Substitutions in a minibinder for an Imm10 family immunity protein

The target, an Imm10 family immunity protein from Porphyromonas (possibly one domain of it): MKIKFTANKIAYESNVGENYNMIGFSDNGDDPNQYVIIQKAIAFDPQDIELGMDSYYFEYIDQSNSGYDICRNASANKNGILFELKENAIEGIESIEIVIENSYTIENWEEFKTIFDEIFSDI

The starting binder, 83 residues long: MFREFLENYAKVLGAEIISAEIEDLPPDSPYSQEALLTVNKDGEEREFIVYLLKNVQFEAYEDGELVLETQSIKKLRIFKKNQ

Folding the sequences together gives this model.
Amino acid sequence: MKIKFTANKIAYESNVGENYNMIGFSDNGDDPNQYVIIQKAIAFDPQDIELGMDSYYFEYIDQSNSGYDICRNASANKNGILFELKENAIEGIESIEIVIENSYTIENWEEFKTIFDEIFSDI
Amino acid sequence: MFREFLENYAKVLGAEIISAEIEDLPPDSPYSQEALLTVNKDGEEREFIVYLLKNVQFEAYEDGELVLETQSIKKLRIFKKNQ
Repeated sequence: MKIKFTANKIAYESNVGENYNMIGFSDNGDDPNQYVIIQKAIAFDPQDIELGMDSYYFEYIDQSNSGYDICRNASANKNGILFELKENAIEGIESIEIVIENSYTIENWEEFKTIFDEIFSDI
Repeated sequence: MFREFLENYAKVLGAEIISAEIEDLPPDSPYSQEALLTVNKDGEEREFIVYLLKNVQFEAYEDGELVLETQSIKKLRIFKKNQ
């Protein structure tokens, strides 16, 4: 199945002190019905590497739709975002397309895109 | 994700999985899922209770003692349902 939703809230943050980069998309502000959250540690420790947690974490709407390194492709432009998932990464889901609501503007596109590219740098 | 984690953990232990029984836990719990993981390490059976927490932390217990604890995910605080 190909998932598509319109986002009206987009969060992005790089926090060196707490060791993460993250982005988030919501269809309904701070009370989402559909959402995507992606987080990646800036530095991985040996335990993360051994346990297969040396990549970004991706979650769609609940933890049953989640995993590490589950995208085969991820792209973003000012009109929308497309995540193409690896086969069987999330049962029944092939891709997630997020359309940016017409009235919504990402305040700092360059910062968002830098964080996005850093998160998906190993694809 | 939870089954892949259990497979990776068994590899870290140098063991083969005999069984991994995963159950969903109630919505009001800090744990999302629980697994009874049984492995064979060089002919010795070892049993773990493994938890996946809502903050995406994994915890493993052997004989009631915590033997593994991973880093948690820093969830977006502006999304109420993600706390």

All structures and binding outcomes here are computed predictions, and none comes from an assay.

The site spans helical, strand and loop regions of the target. At the start, binder F5, Y9, F58 and L68 gather around target L51 and M53, while binder M1 and V56 meet target Y57. A long loop near the binder's C-terminus runs past target Y20 and Q39 and sets F79 against target G24, F25, S26, P32 and I37. Each candidate carries substitutions in the binder and is compared with the parent sequence, the best design up to that point.

Would K74R be predicted to outcompete the parent sequence for the target?

Result: No, it would plausibly lose. Like lysine, the arginine at this loop position rests on target Y20 and hydrogen-bonds through its backbone to Q39. It also adds a salt bridge to E18, so the contacts do not explain the decline.

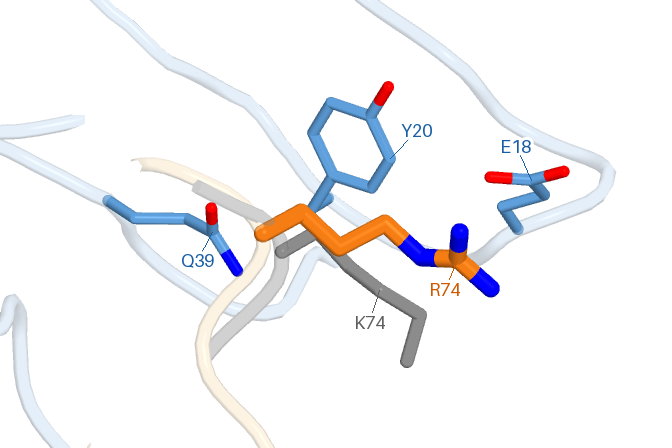
K74R near target E18, Y20 and Q39, with the old side chain gray, the new one orange and target residues blue. Dashes in these pictures mark polar contacts in a single prediction; the text goes by what most predictions agree on, which may be fewer bonds.

Is Y9L a help, a hindrance or neither for predicted binding?

Result: A large hindrance. The tyrosine, in the first helix, lies against target L51, and with leucine the binder finds no reliable placement. Hydrophobicity alone seems insufficient here; the ring's size or shape may matter to the interface or the binder's fold.

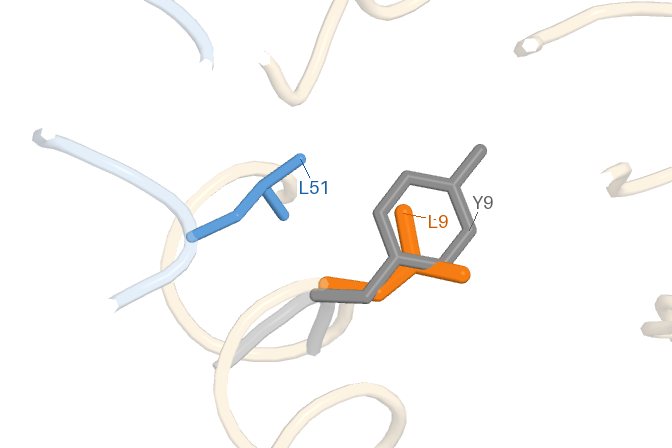
Y9L beside target L51, with the two binders superimposed.

In which direction does Y9K/L76F push predicted binding?

Result: Steeply downward, with no dependable model of the complex. Lysine replaces the ring next to target L51 with a charged chain, and phenylalanine enlarges a loop residue that only grazed I37. Losing Y9 again is a reasonable suspect, but the effects cannot be separated.

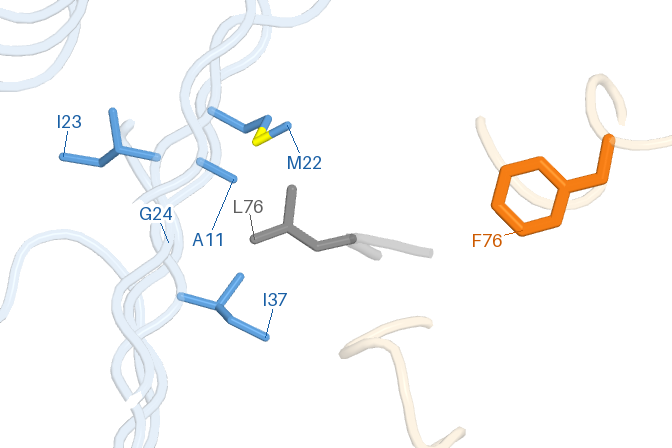
L76F near target A11, M22, I23, G24 and I37, with the two binders superimposed.

Would you expect Q71N/L76R to loosen the binder's hold?

Result: No, the predicted hold tightens, and this becomes the parent sequence. Both loop positions had only glancing contacts. Now N71 lies against target D45 and forms a backbone hydrogen bond to D48, while R76 makes a salt bridge to E18, rests on Y20 and bonds through its backbone to Q39. Nearby, binder S72 gains a bond to D48, and I73 trades target Y57 for K40 and A41. Polar side chains appear to suit this acidic surface, though neither substitution can be credited alone.

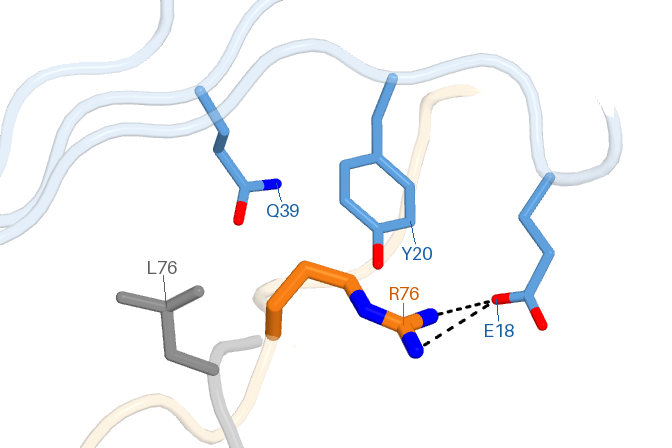
L76R near target E18, Y20 and Q39, with the two binders superimposed.

Would S72G beat the parent sequence in predicted binding?

Result: Plausibly not; they look evenly matched. This loop residue bonds to target D48 through its backbone, which glycine does too. Binder N71 loses its packing against D45, but the serine side chain seems dispensable. The parent stays.

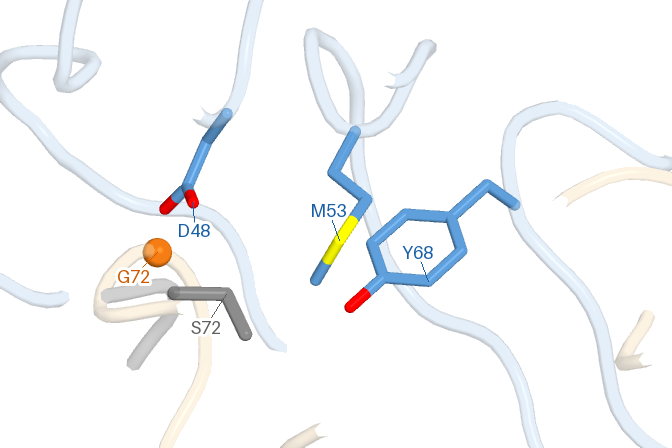
S72G near target D48, M53 and Y68.

What is the predicted verdict on V56G: help, hindrance or neither?

Result: A major hindrance. Valine, in the fourth strand, sits against target Y57. Glycine instead makes a backbone hydrogen bond to target Y68, and the binder shifts, gaining some loop contacts but losing the bond from K74 to target Q39 and the salt bridge from K75 to target E59. Valine probably both fills space and steadies its strand.

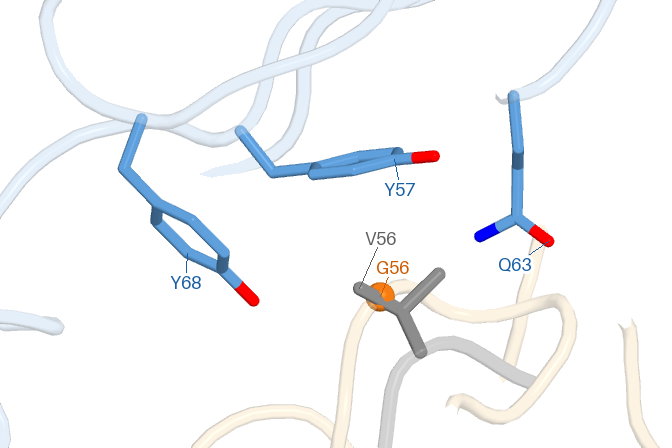
V56G near target Y57, Q63 and Y68.

Which way does E69N/F79H move predicted binding?

Result: Far downward, and the binder's placement becomes uncertain. E69, in the fifth strand, had a backbone bond to target Q47, while F79 covered a broad patch that includes G24, F25, P32, Y35 and I37. The smaller, more polar histidine may suit that patch poorly, although E69N could also contribute.

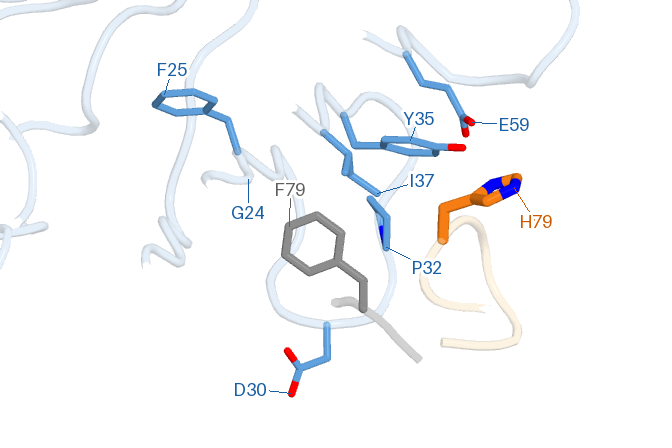
F79H near target G24, F25, D30, P32, Y35, I37 and E59, with the two binders superimposed.

Should M1Q/F79T be expected to weaken the binder's grip?

Result: Yes, the modelled grip weakens greatly. Methionine lay against target Y57, G67 and Y68, whereas glutamine offers a hydrogen bond to the Y68 backbone. Threonine only brushes D30 and P32, leaving most of the phenylalanine's patch. The binder shifts, and N71 and S72 lose their bonds to target D48. Lost hydrophobic packing at either position could be responsible.

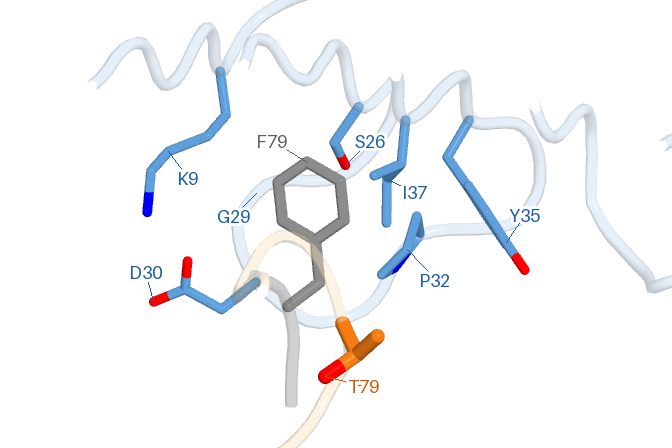
F79T near target K9, S26, G29, D30, P32, Y35 and I37.

Would F5Y/K75Q be predicted to outcompete the parent sequence?

Result: No, it would plausibly lose by a wide margin, and no trustworthy pose emerges. Tyrosine adds a hydroxyl to the helix residue that met target L51 and M53, and glutamine removes the loop charge that paired with E59. Either might be costly.

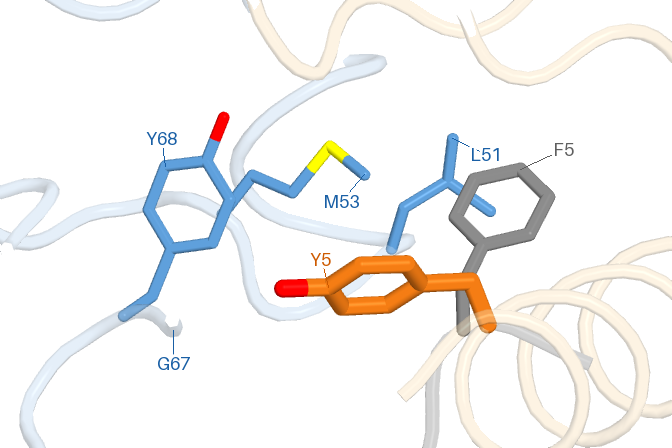
F5Y near target L51, M53, G67 and Y68.

Does I73P help, hinder or do neither for predicted binding?

Result: It helps, and is carried forward. Isoleucine lay against target Q39, K40 and A41; proline keeps A41 and settles against N19 and Y20. Its ring restricts the backbone, which may hold this loop in a shape that suits the target.

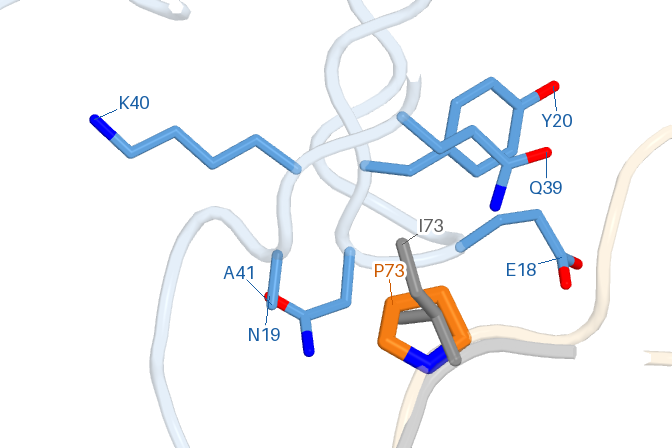
I73P near target E18, N19, Y20, Q39, K40 and A41.

In which direction does F5W push predicted binding?

Result: Upward, so W5 joins the parent sequence. Tryptophan touches the same target residues as phenylalanine, L51 and M53. With no new partner to explain the gain, a reasonable inference is that the larger ring covers these nonpolar side chains more fully.

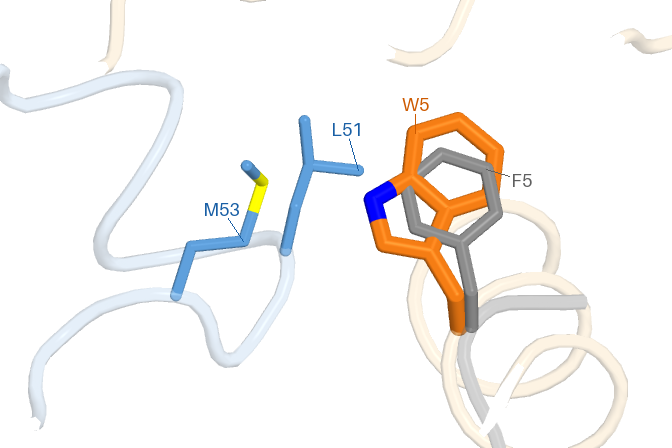
F5W beside target L51 and M53.

Would you expect F79Y/K81T to loosen the binder's hold?

Result: Yes, the predicted hold loosens. Tyrosine keeps only target D30 and P32 from the phenylalanine's patch, perhaps because its hydroxyl fits poorly there. Threonine, further along the loop, has no stable contact, giving up lysine's salt bridge to D31 and hydrogen bond to the P32 backbone. This candidate alone cannot say which loss matters.

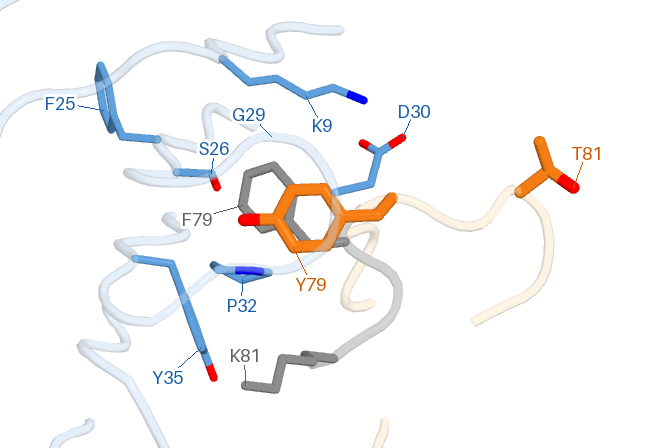
F79Y/K81T, with target K9, F25, S26, G29, D30, P32 and Y35 drawn.

Would F58L beat the parent sequence in predicted binding?

Result: No, it would plausibly fall far behind. Both side chains reach target M53 from the fourth strand, and the small changes elsewhere hardly explain so large a drop. The aromatic ring may fill the space better or support the binder's own core.

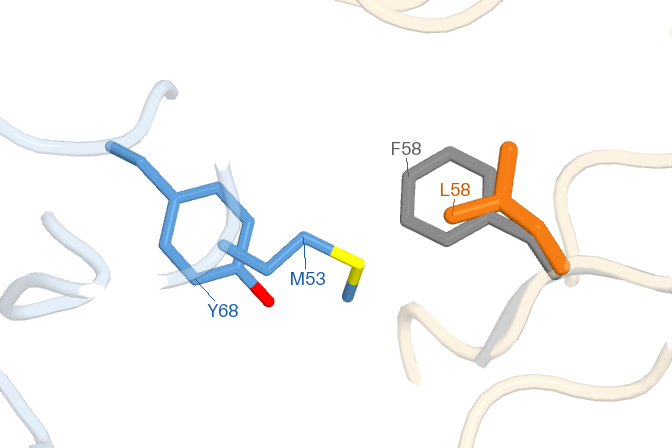
F58L near target M53 and Y68.

What is the predicted verdict on F79I: help, hindrance or neither?

Result: A large hindrance. Isoleucine retains target P32 and Y35 but loses the rest of the patch, including G24, F25 and S26. Distant contacts go too, among them binder L68 with target Q47. Since isoleucine is also hydrophobic, the flat shape and reach of phenylalanine are probably what count.

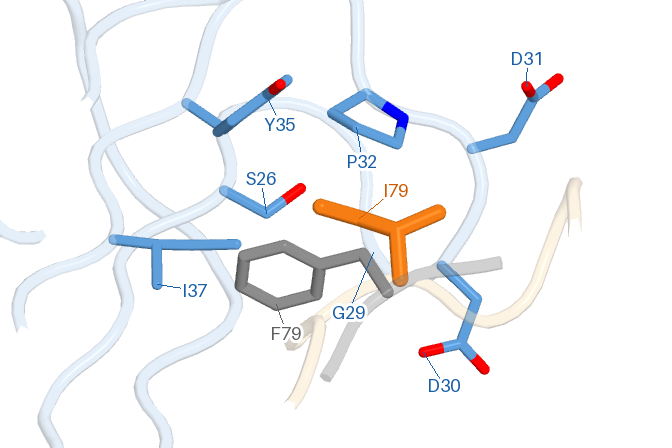
F79I near target S26, G29, D30, D31, P32, Y35 and I37.

Which way does K81T alone move predicted binding?

Result: Nowhere; it stays about level, and the parent is kept. Threonine only skims target D30, D31 and P32, so lysine's salt bridge and hydrogen bond appear to be worth little, perhaps because they are exposed to water. This points to F79Y as the likely cause of the decline with F79Y/K81T.

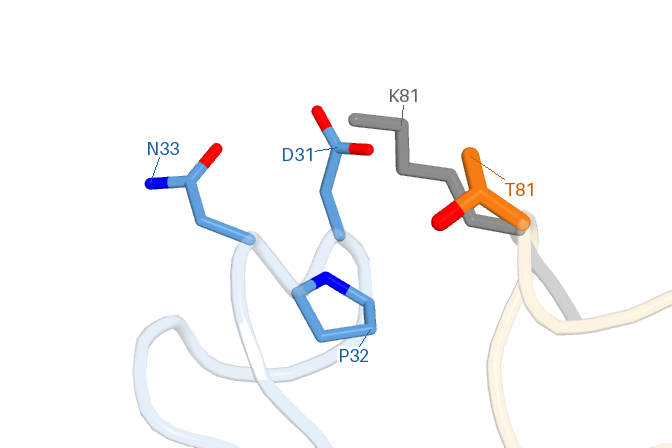
K81T near target D31, P32 and N33.

Should K75N be expected to weaken the binder's grip?

Result: Yes, the modelled grip weakens. The shorter, neutral asparagine loses the salt bridge to target E59 and instead lies against Q39, bonding to it through the backbone. Binder K54 and N71 also lose hydrogen bonds, to target Q63 and D45. The charge pair may help position the loop.

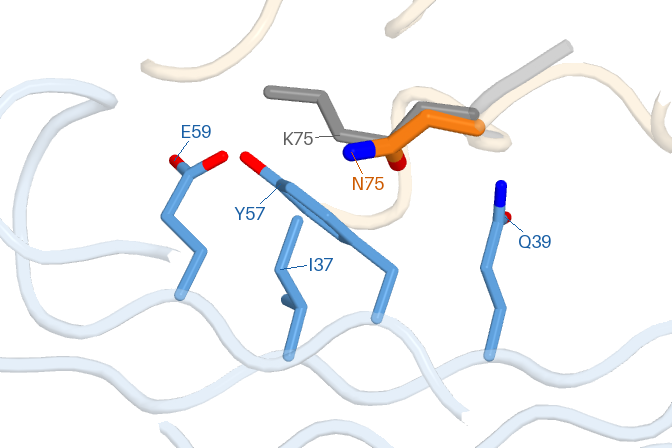
K75N near target I37, Q39, Y57 and E59.

Would Y9F/V56G be predicted to outcompete the parent sequence?

Result: No, it would plausibly lose heavily. Phenylalanine keeps the tyrosine's contact with target L51, while glycine again exchanges packing on Y57 for a backbone bond to Y68. V56G was very damaging alone in an earlier parent and could account for this, so the effect of Y9F remains unknown.

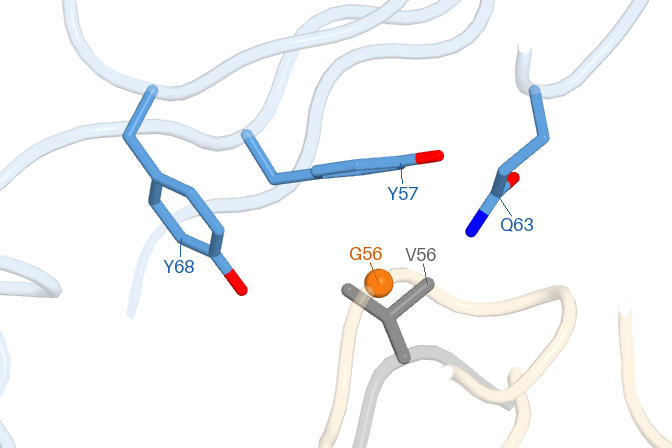
V56G in the Y9F/V56G candidate, near target Y57, Q63 and Y68.

The best design overall carries F5W/Q71N/I73P/L76R. It is predicted to bind far better than the starting binder, and its interface is modelled with confidence.

Its sequence: MFREWLENYAKVLGAEIISAEIEDLPPDSPYSQEALLTVNKDGEEREFIVYLLKNVQFEAYEDGELVLETNSPKKRRIFKKNQ

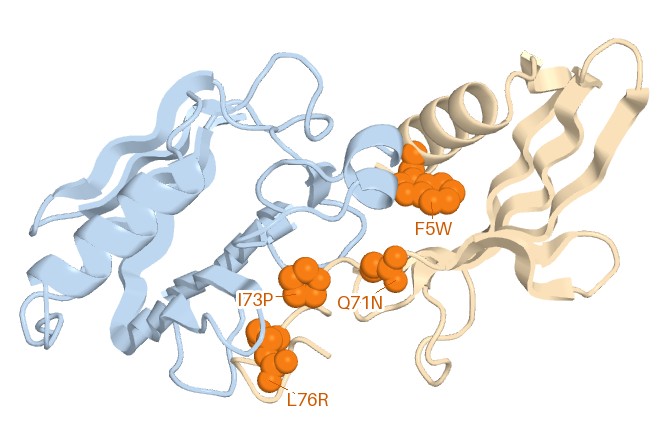
The final complex, with the target pale blue, the binder pale orange and side chains that differ from the start as orange spheres.

What does this target want from a binder?

The predictions favor large aromatic side chains around target L51 and M53: tryptophan at binder position 5, tyrosine at 9 and phenylalanine at 58. They also favor valine at 56 against target Y57, and phenylalanine at 79 on the patch from G24 to I37, where every candidate with a replacement fared worse.

Along the binder's loop, they favor proline at 73, lysine at 75 opposite target E59, and the pairing of asparagine at 71, by target D45 and D48, with arginine at 76, by Y20 and Q39. Binder positions 72 and 81 tolerate the smaller residues tried.

They argue against exchanging the rings at 9, 58 or 79 for aliphatic side chains, and against glycine at 56, arginine at 74 or asparagine at 75. A salt bridge needs judging in its setting: predicted binding falls despite a new one at position 74, and holds steady without the one at 81.